Designing a minibinder for a phosphohistidine phosphatase

The target was a phosphohistidine phosphatase from Alteromonadaceae, a type of enzyme that removes phosphate from histidine side chains. Its site lay along a helix, a neighboring strand and nearby loops, and the binder was a helical protein of 79 residues.

Target sequence: MQIFIMRHGEAQSRFSQDASRELTPLGQAESVATGKWLSQSAEQVSLAIVSPYVRARQTLRSVQRQVPVTEVMQTEDVTPYGDATDFRDYLRALIETRPELTSILIVSHMPFVSALVDALCQQQHSLLFATAGVAELSFDVSSAQANLVRQYIP

Starting binder: MEEELEKLIEKLEENPSSEDAEDLLSAILNFLEKHGGESPEFQRKLRVLRKALRNSPGHPEAAIYIVKRIWREFLEARQ

Backbone model:
Amino acid sequence: MQIFIMRHGEAQSRFSQDASRELTPLGQAESVATGKWLSQSAEQVSLAIVSPYVRARQTLRSVQRQVPVTEVMQTEDVTPYGDATDFRDYLRALIETRPELTSILIVSHMPFVSALVDALCQQQHSLLFATAGVAELSFDVSSAQANLVRQYIP
Amino acid sequence: MEEELEKLIEKLEENPSSEDAEDLLSAILNFLEKHGGESPEFQRKLRVLRKALRNSPGHPEAAIYIVKRIWREFLEARQ
Repeated sequence: MQIFIMRHGEAQSRFSQDASRELTPLGQAESVATGKWLSQSAEQVSLAIVSPYVRARQTLRSVQRQVPVTEVMQTEDVTPYGDATDFRDYLRALIETRPELTSILIVSHMPFVSALVDALCQQQHSLLFATAGVAELSFDVSSAQANLVRQYIP
Repeated sequence: MEEELEKLIEKLEENPSSEDAEDLLSAILNFLEKHGGESPEFQRKLRVLRKALRNSPGHPEAAIYIVKRIWREFLEARQ
């Protein structure tokens, strides 16, 4: 199965609180570009998991213009302060019990996206994600092992 | 303590409805939080179980899977 790990698009400077910062026009355009790339890399997204932060949700909406998304799960578990190791173990249980899932998109933030790649691959890639950048992982359900396939920078 | 947990697991294995399964899983989580071990590895498994319950209301399958793994490891530790 495929796992796509994506950082949110460029966001405006903070004026009130971080969770409510919105995408810039560039951030929206980057997210659409990544959505187009995703539509060429997968026929659809079975499950999108998204941070509740406004910029992450807006990023996902821009992606949804380009590639079908069957189900969306919003969770605080993928905010910047999420625990990547705990989320890896949760994600493994989710995949094991939902064999109909063929592709998962996770829309989140640095440093979480980088830590999650490392946790899933059990290998220190230490990727630096561009805004709206995405890492594609292949995940073997039988071994619960992920491998980094490629990255896209919009 | 072990006997009380075993009874809850047995009920869960009877394939209850999603609502009944979620009630059982919440009871199991509360029991484990109150009476379980303090090892970092065990505490991490509790956090993962909590995520599974929170993220998928009405779809307890991941949480059931996690509980069954915790129980299996618990039994193996007894020898």

The target's helix offered Asp86, Phe87, Asp89, Tyr90, Ala93, Leu94, Glu96 and Thr97, flanked by Met73 and Thr75 on the strand and Asp77 and Arg98 in loops. The binder faced them with its third and fourth helices. All structures and effects on binding described here were computed, and none were measured. Each trial altered the best design so far, called the parent, which began as the starting binder.

Trial 1 made N55W and S56W, and the predicted result was a large setback. The binder's Asn55, in its third helix, had hydrogen bonded to the target's Thr75 and Asp77 and rested against Met73 and Tyr90, while Ser56 in the following loop only grazed the surface. The variant could not be placed reliably on the target, perhaps because two adjacent tryptophans needed too much room.

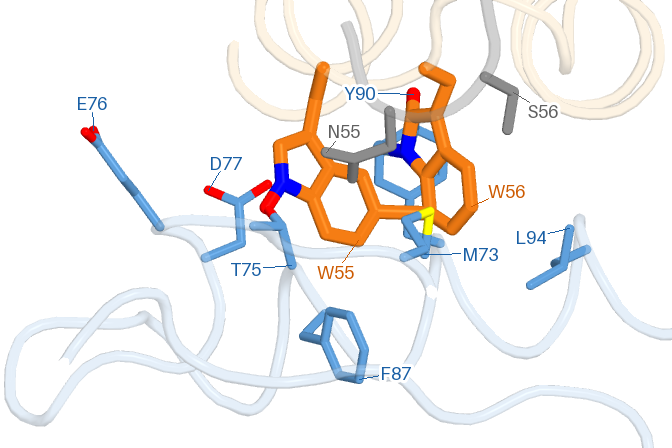
N55W and S56W near the target's Met73, Thr75, Asp77 and Tyr90, with old side chains in gray, new ones in orange and target residues in blue. Only one of the repeated predictions is pictured each time, with dashes for its possible hydrogen bonds; some don't hold up in repeat predictions, and the text doesn't count them.

Trial 2 tried N55L and Y65K, and modelled binding was badly impaired. Leucine still touched the target's Met73 and Tyr90, but its side chain could not make asparagine's hydrogen bonds. On the binder's fourth helix, Lys65 formed a salt bridge with the target's Glu96 but lost the tyrosine's contact with Ala93. Either loss could have outweighed the new charge pair.

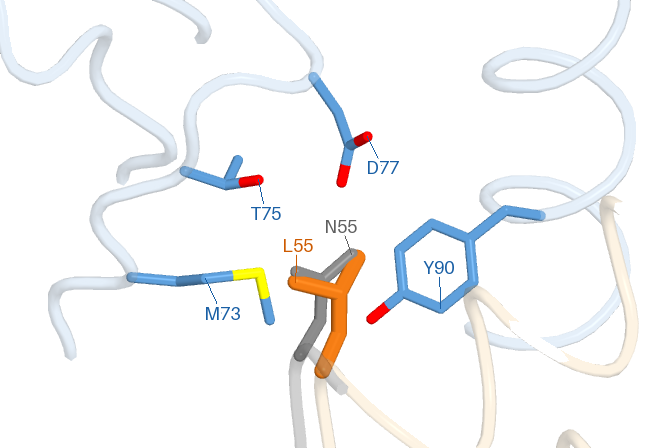
N55L beside the target's Met73, Thr75, Asp77 and Tyr90.

In trial 3, with H59R and I66L, predicted binding rose. The binder's His59, in the loop, had made no lasting contact, and arginine there came close to the target's Arg98, a like charge that would normally repel it. Leu66 sat against the target's Ala93 as isoleucine had. These contacts did not explain the gain, although leucine generally suits a helix better. Both changes were carried into the new parent.

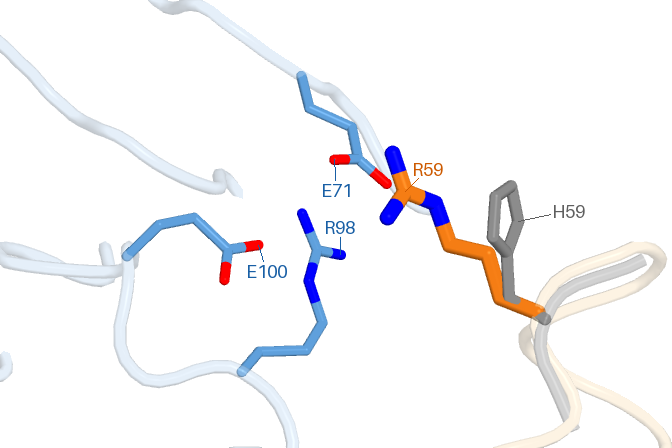
H59R with the target's Glu71, Arg98 and Glu100.

Trial 4 evaluated K51Y and E61D, which greatly hurt computed binding. The binder's Lys51, in the third helix, had lain against the target's Asp77, Asp86 and Tyr90, forming a salt bridge with Asp77. Tyrosine reached Phe87 as well, but gave up that bridge and put a rigid ring between acidic groups. On the fourth helix, Asp61 settled against the target's Thr97, which glutamate had only brushed. The added contacts brought no net benefit.

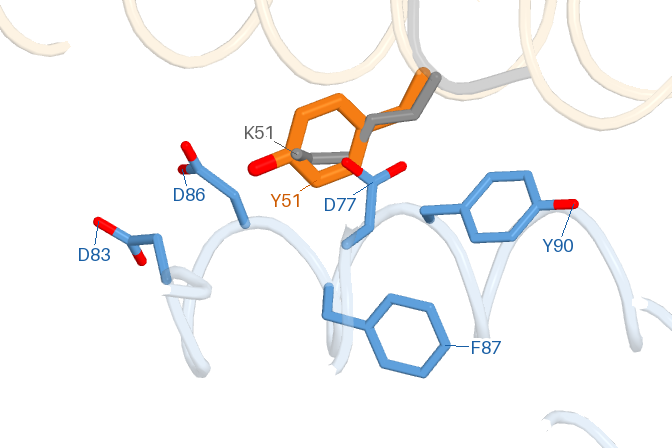
K51Y among the target's Asp77, Asp86, Phe87 and Tyr90.

The variant in trial 5, K51M with L53V, showed essentially no change in predicted affinity. Methionine also gave up the bridge to the target's Asp77 and reached Phe87, but with a slim, flexible side chain whose packing may have repaid the loss. The binder's position 53 stayed clear of the target with either residue. The parent was kept.

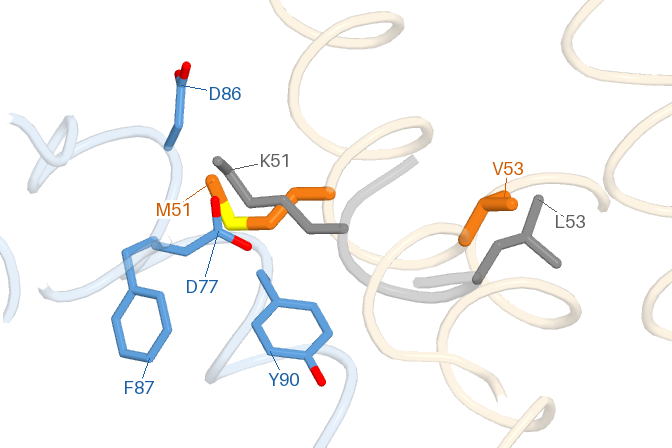
K51M and L53V, shown with the target's Asp77, Asp86, Phe87 and Tyr90.

For L5I and R59H in trial 6, the prediction was a setback. The binder's position 5, in the first helix, had no steady contact before or after, and restoring His59 ended the approach to the target's Arg98. Relieving a like-charge pairing might have been expected to help. The result hinted that Arg59 was useful, though L5I could instead have disturbed the binder's own core.

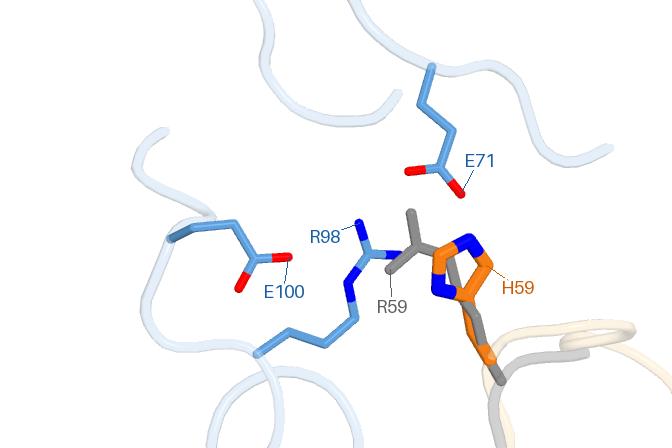
R59H with the target's Glu71, Arg98 and Glu100.

Trial 7 introduced R59Q and Y65R, and predicted binding was severely impaired. The binder's Gln59 touched the target's Thr97, while Arg65 paired with Glu96 but lost the ring's packing along Ala93, Glu96 and Thr97. The binder also shifted, making some new contacts while its Arg54 lost a salt bridge to Asp77 and its Asn55 lost the hydrogen bond to Thr75. As with lysine, a charge pair appeared to be a poor substitute for Tyr65.

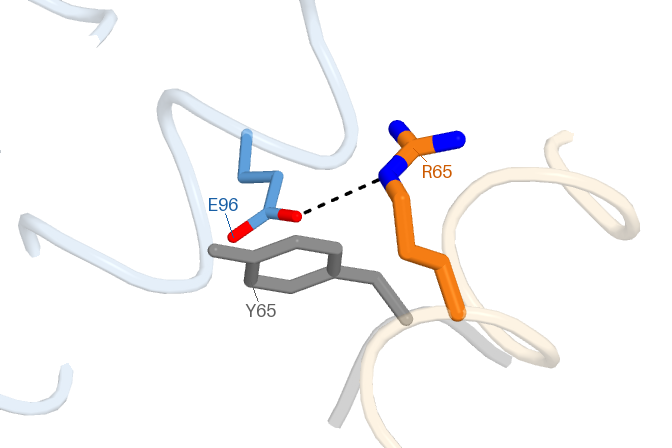
Y65R near the target's Glu96, with the old binder laid onto the new pose.

Given K51R and R59Y in trial 8, computed binding dropped steeply. The binder's Arg51 formed salt bridges with the target's Asp77 and Asp86 but no longer lay against Tyr90. Tyr59 left the vicinity of Arg98 and found no steady partner. Packing on Tyr90 may have mattered more than extra charge pairing, though the loss of Arg59 could also have been responsible.

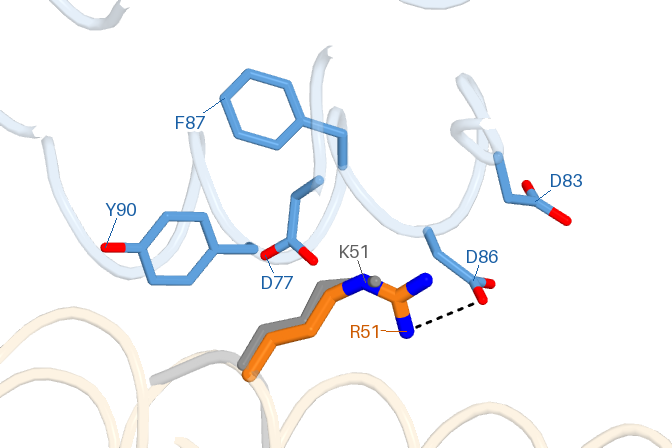
K51R among the target's Asp77, Asp86, Phe87 and Tyr90.

Trial 9 tested R59D and E61D, which hurt modelled binding. An acid looked like a natural partner for the target's Arg98, yet the binder's Asp59 hardly reached it. Asp61 again rested on Thr97. Since E61D also appeared in trial 4, the steeper fall there suggested that Tyr51 had carried a cost of its own.

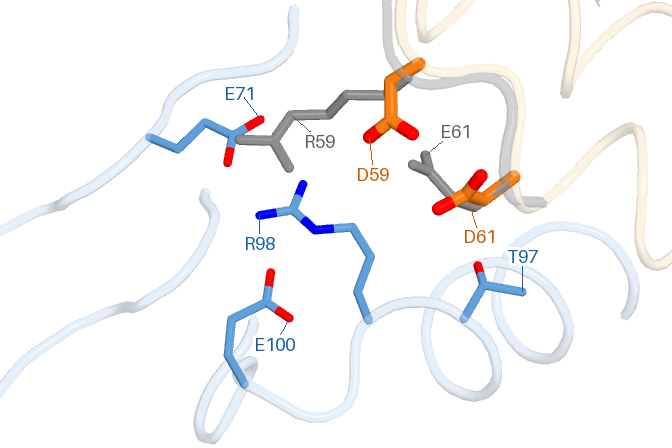
R59D and E61D near the target's Thr97 and Arg98.

Trial 10 combined R47M and R54I, with a large loss in predicted affinity. These arginines on the binder's third helix had formed salt bridges, Arg47 with the target's Asp86 and Arg54 with Asp77. Met47 only skimmed Asp86, and Ile54 had no stable contact. Nonpolar side chains probably had little to offer these acids from either position.

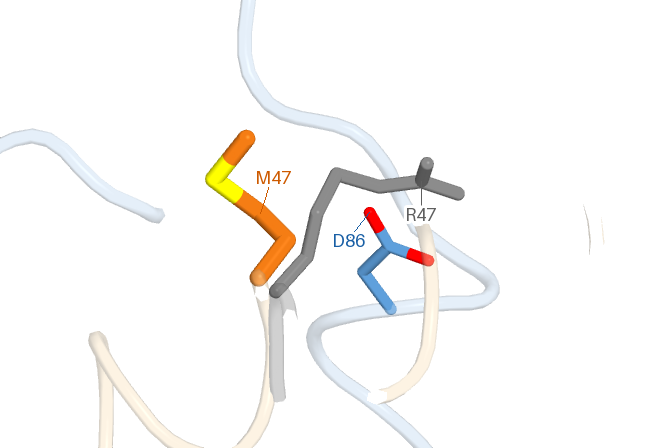
R47M beside the target's Asp86.

Trial 11 paired K51Y with A52V, for a major predicted setback. The binder's Lys51 and Ala52 had both lain against the target's Tyr90, and the variant had no dependable pose from which to read new contacts. A ring next to a branched valine may have overcrowded that surface.

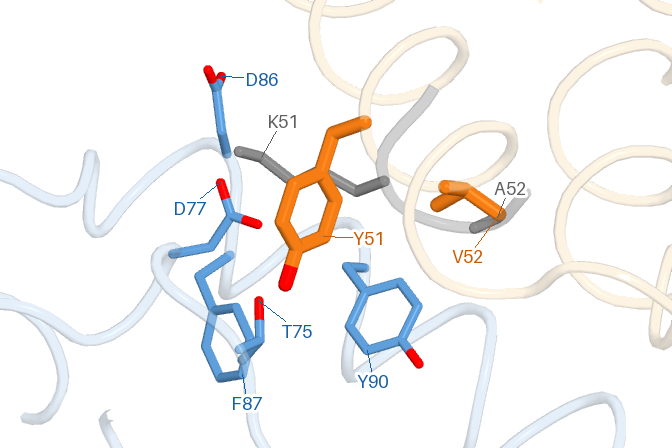
K51Y and A52V with the target's Asp77, Asp86, Phe87 and Tyr90.

With R47M and S56F in trial 12, modelled binding was heavily impaired. The first change removed the charge that had paired with the target's Asp86, and the second put a ring where serine had lightly touched Met73, Tyr90 and Leu94. The placement was again uncertain. This echoed the tryptophan variant and suggested that aromatic bulk fitted poorly at the binder's position 56, though neither trial isolated it.

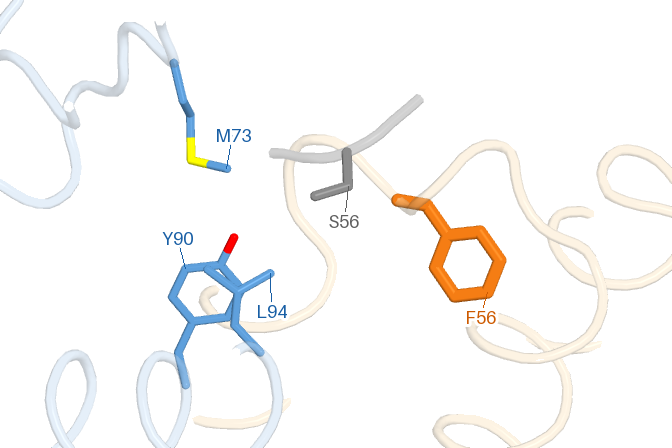
S56F near the target's Met73, Tyr90 and Leu94, with the variant laid onto the earlier design's pose.

In trial 13, given K51M and S56E, predicted binding rose. The binder's Met51 again traded the Asp77 salt bridge for contact with the target's Phe87. Glu56 lay against Tyr90 and Leu94, which serine had scarcely reached, plausibly packing with its carbon stem while its charge stayed in water. Because K51M had been neutral alongside L53V, S56E was the likelier source of the gain. Both changes entered the new parent.

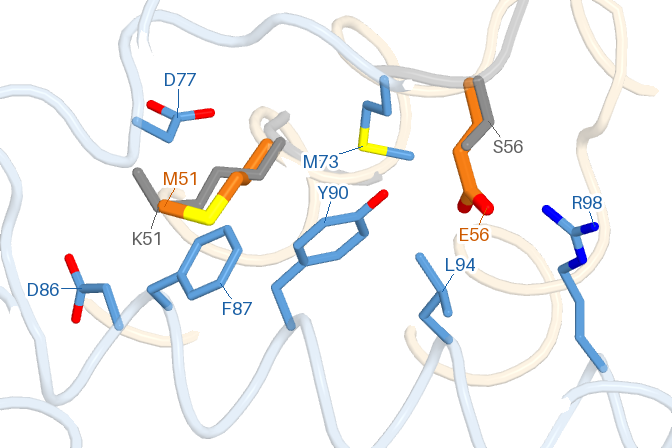
K51M and S56E with the target's Asp77, Phe87, Tyr90 and Leu94.

Trial 14 examined M51F and E61A, which hurt predicted binding. The binder's Phe51 touched the same target residues as methionine, and Ala61 still met Thr97, so the contacts left the decline unexplained. A stiff ring may have fitted less well than a flexible chain, consistent with the tyrosine variants.

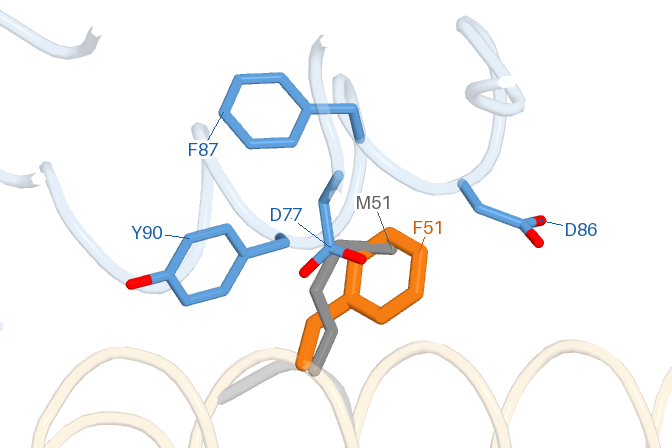
M51F among the target's Asp77, Asp86, Phe87 and Tyr90.

The trial 15 variant, R47A with E56L, showed a large loss in computed affinity. The binder's Ala47 could not maintain the salt bridge with the target's Asp86. Leu56 might have seemed a good match for Tyr90 and Leu94, but it held neither of glutamate's contacts. A more hydrophobic residue did not guarantee better packing.

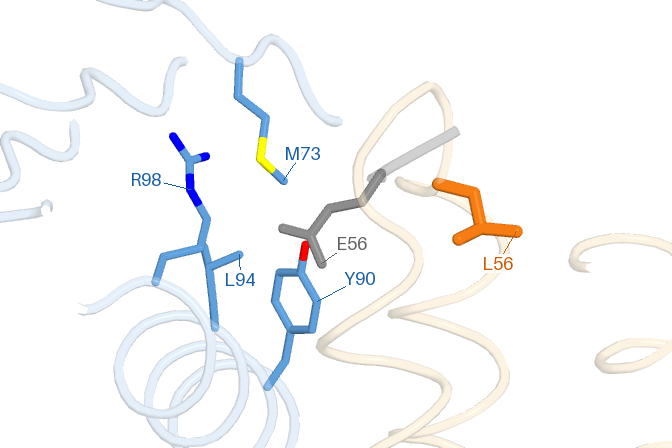
E56L near the target's Met73, Tyr90, Leu94 and Arg98.

For V48A and L66G in trial 16, the prediction was a large setback. The binder's Val48, in the third helix, had spanned the target's Asp86, Asp89 and Tyr90, and alanine no longer reached Asp86. Gly66 lost leucine's contact with Ala93 and may also have loosened the fourth helix. New packing by the binder's Arg44 and Arg47 did not compensate.

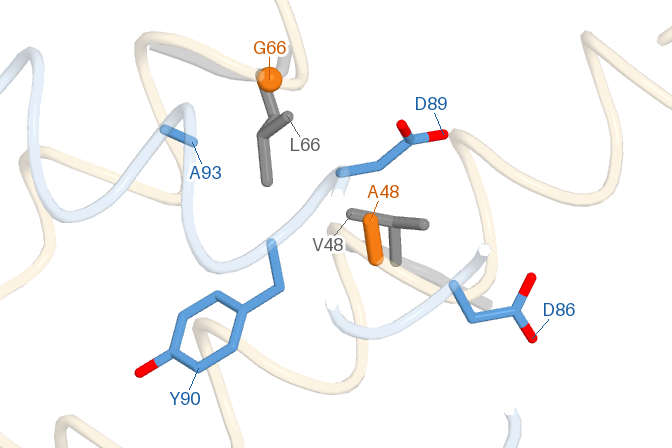
V48A and L66G facing the target's Asp86, Asp89, Tyr90 and Ala93.

Trial 17 made R54Q and N55D, leaving predicted binding greatly impaired. The binder's Gln54 lost the salt bridge to the target's Asp77. Asp55 kept the hydrogen bond to Thr75, but lost contact with Met73 and faced Asp77 with a like charge in place of a hydrogen bond. Together the changes probably turned attraction around Asp77 into repulsion.

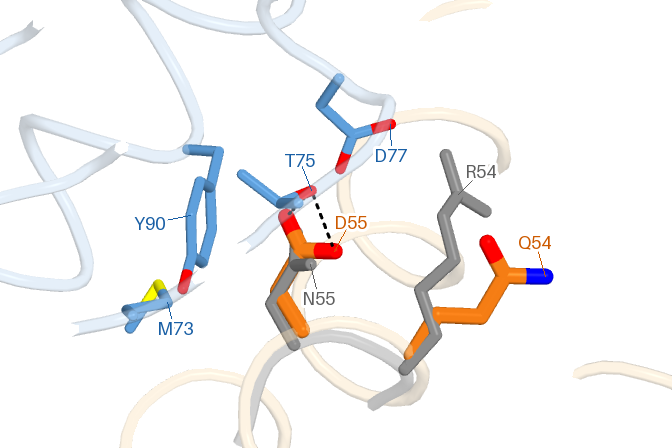
R54Q and N55D with the target's Met73, Thr75, Asp77 and Tyr90.

With V48A and E61G in trial 18, modelled binding dropped. The binder's Ala48 again fell short of the target's Asp86, Gly61 only grazed Thr97, and Arg44 lost its salt bridge to Asp89. The decline was milder than when V48A came with L66G, suggesting that glycine cost more at position 66 than at 61.

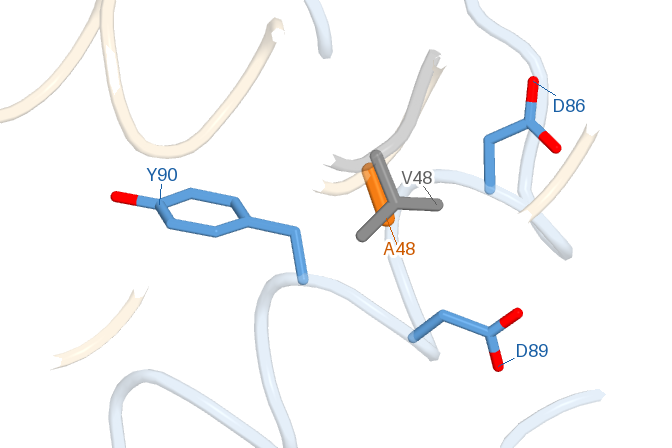
V48A beside the target's Asp86, Asp89 and Tyr90.

The best design overall came from trial 13 and carried K51M, S56E, H59R and I66L. Its predicted binding was far better than the starting binder's, and its interface was modelled with confidence.

Final binder: MEEELEKLIEKLEENPSSEDAEDLLSAILNFLEKHGGESPEFQRKLRVLRMALRNEPGRPEAAIYLVKRIWREFLEARQ

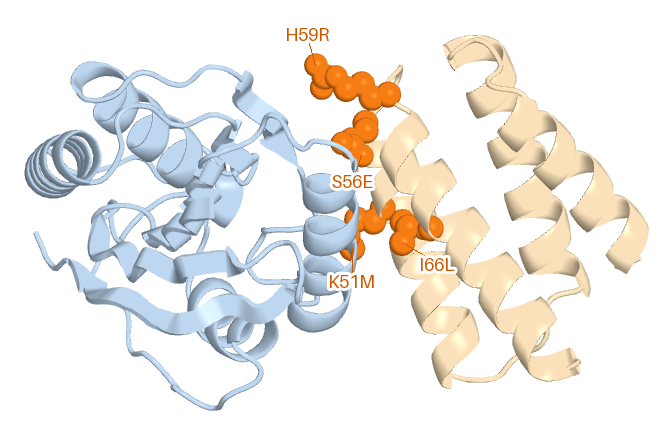
The whole final complex, with the target in pale blue, the binder in pale orange and side chains that differ from the start as orange spheres.

Because changes always came in pairs, preferences at single positions remained inferences. Along the target's acidic patch, the predictions favored keeping the binder's arginines: Arg44 against Asp86 and Asp89, Arg47 against Asp86 and Arg54 against Asp77. They also favored a neutral hydrogen-bonding side chain at position 55, where asparagine engaged both Thr75 and Asp77.

Around the target's Tyr90, the predictions favored close packing without bulk, supplied by the binder's Val48, a small Ala52, a flexible Met51 or the original lysine, and Glu56 reaching toward Leu94. Along the target's Ala93 to Thr97, they favored the binder's Tyr65 ring and Leu66, with Ala62 and Glu61 alongside. Every variant that gave up the binder's Arg59 was predicted to bind worse, for reasons its contacts did not reveal.

The changes to avoid, on these predictions, were aromatic rings at the binder's positions 51, 55 and 56, removal of the charges at 47 and 54, an acid facing the target's Asp77, shrinking Val48 or Leu66, and trading packing at 51 or 65 for an extra salt bridge.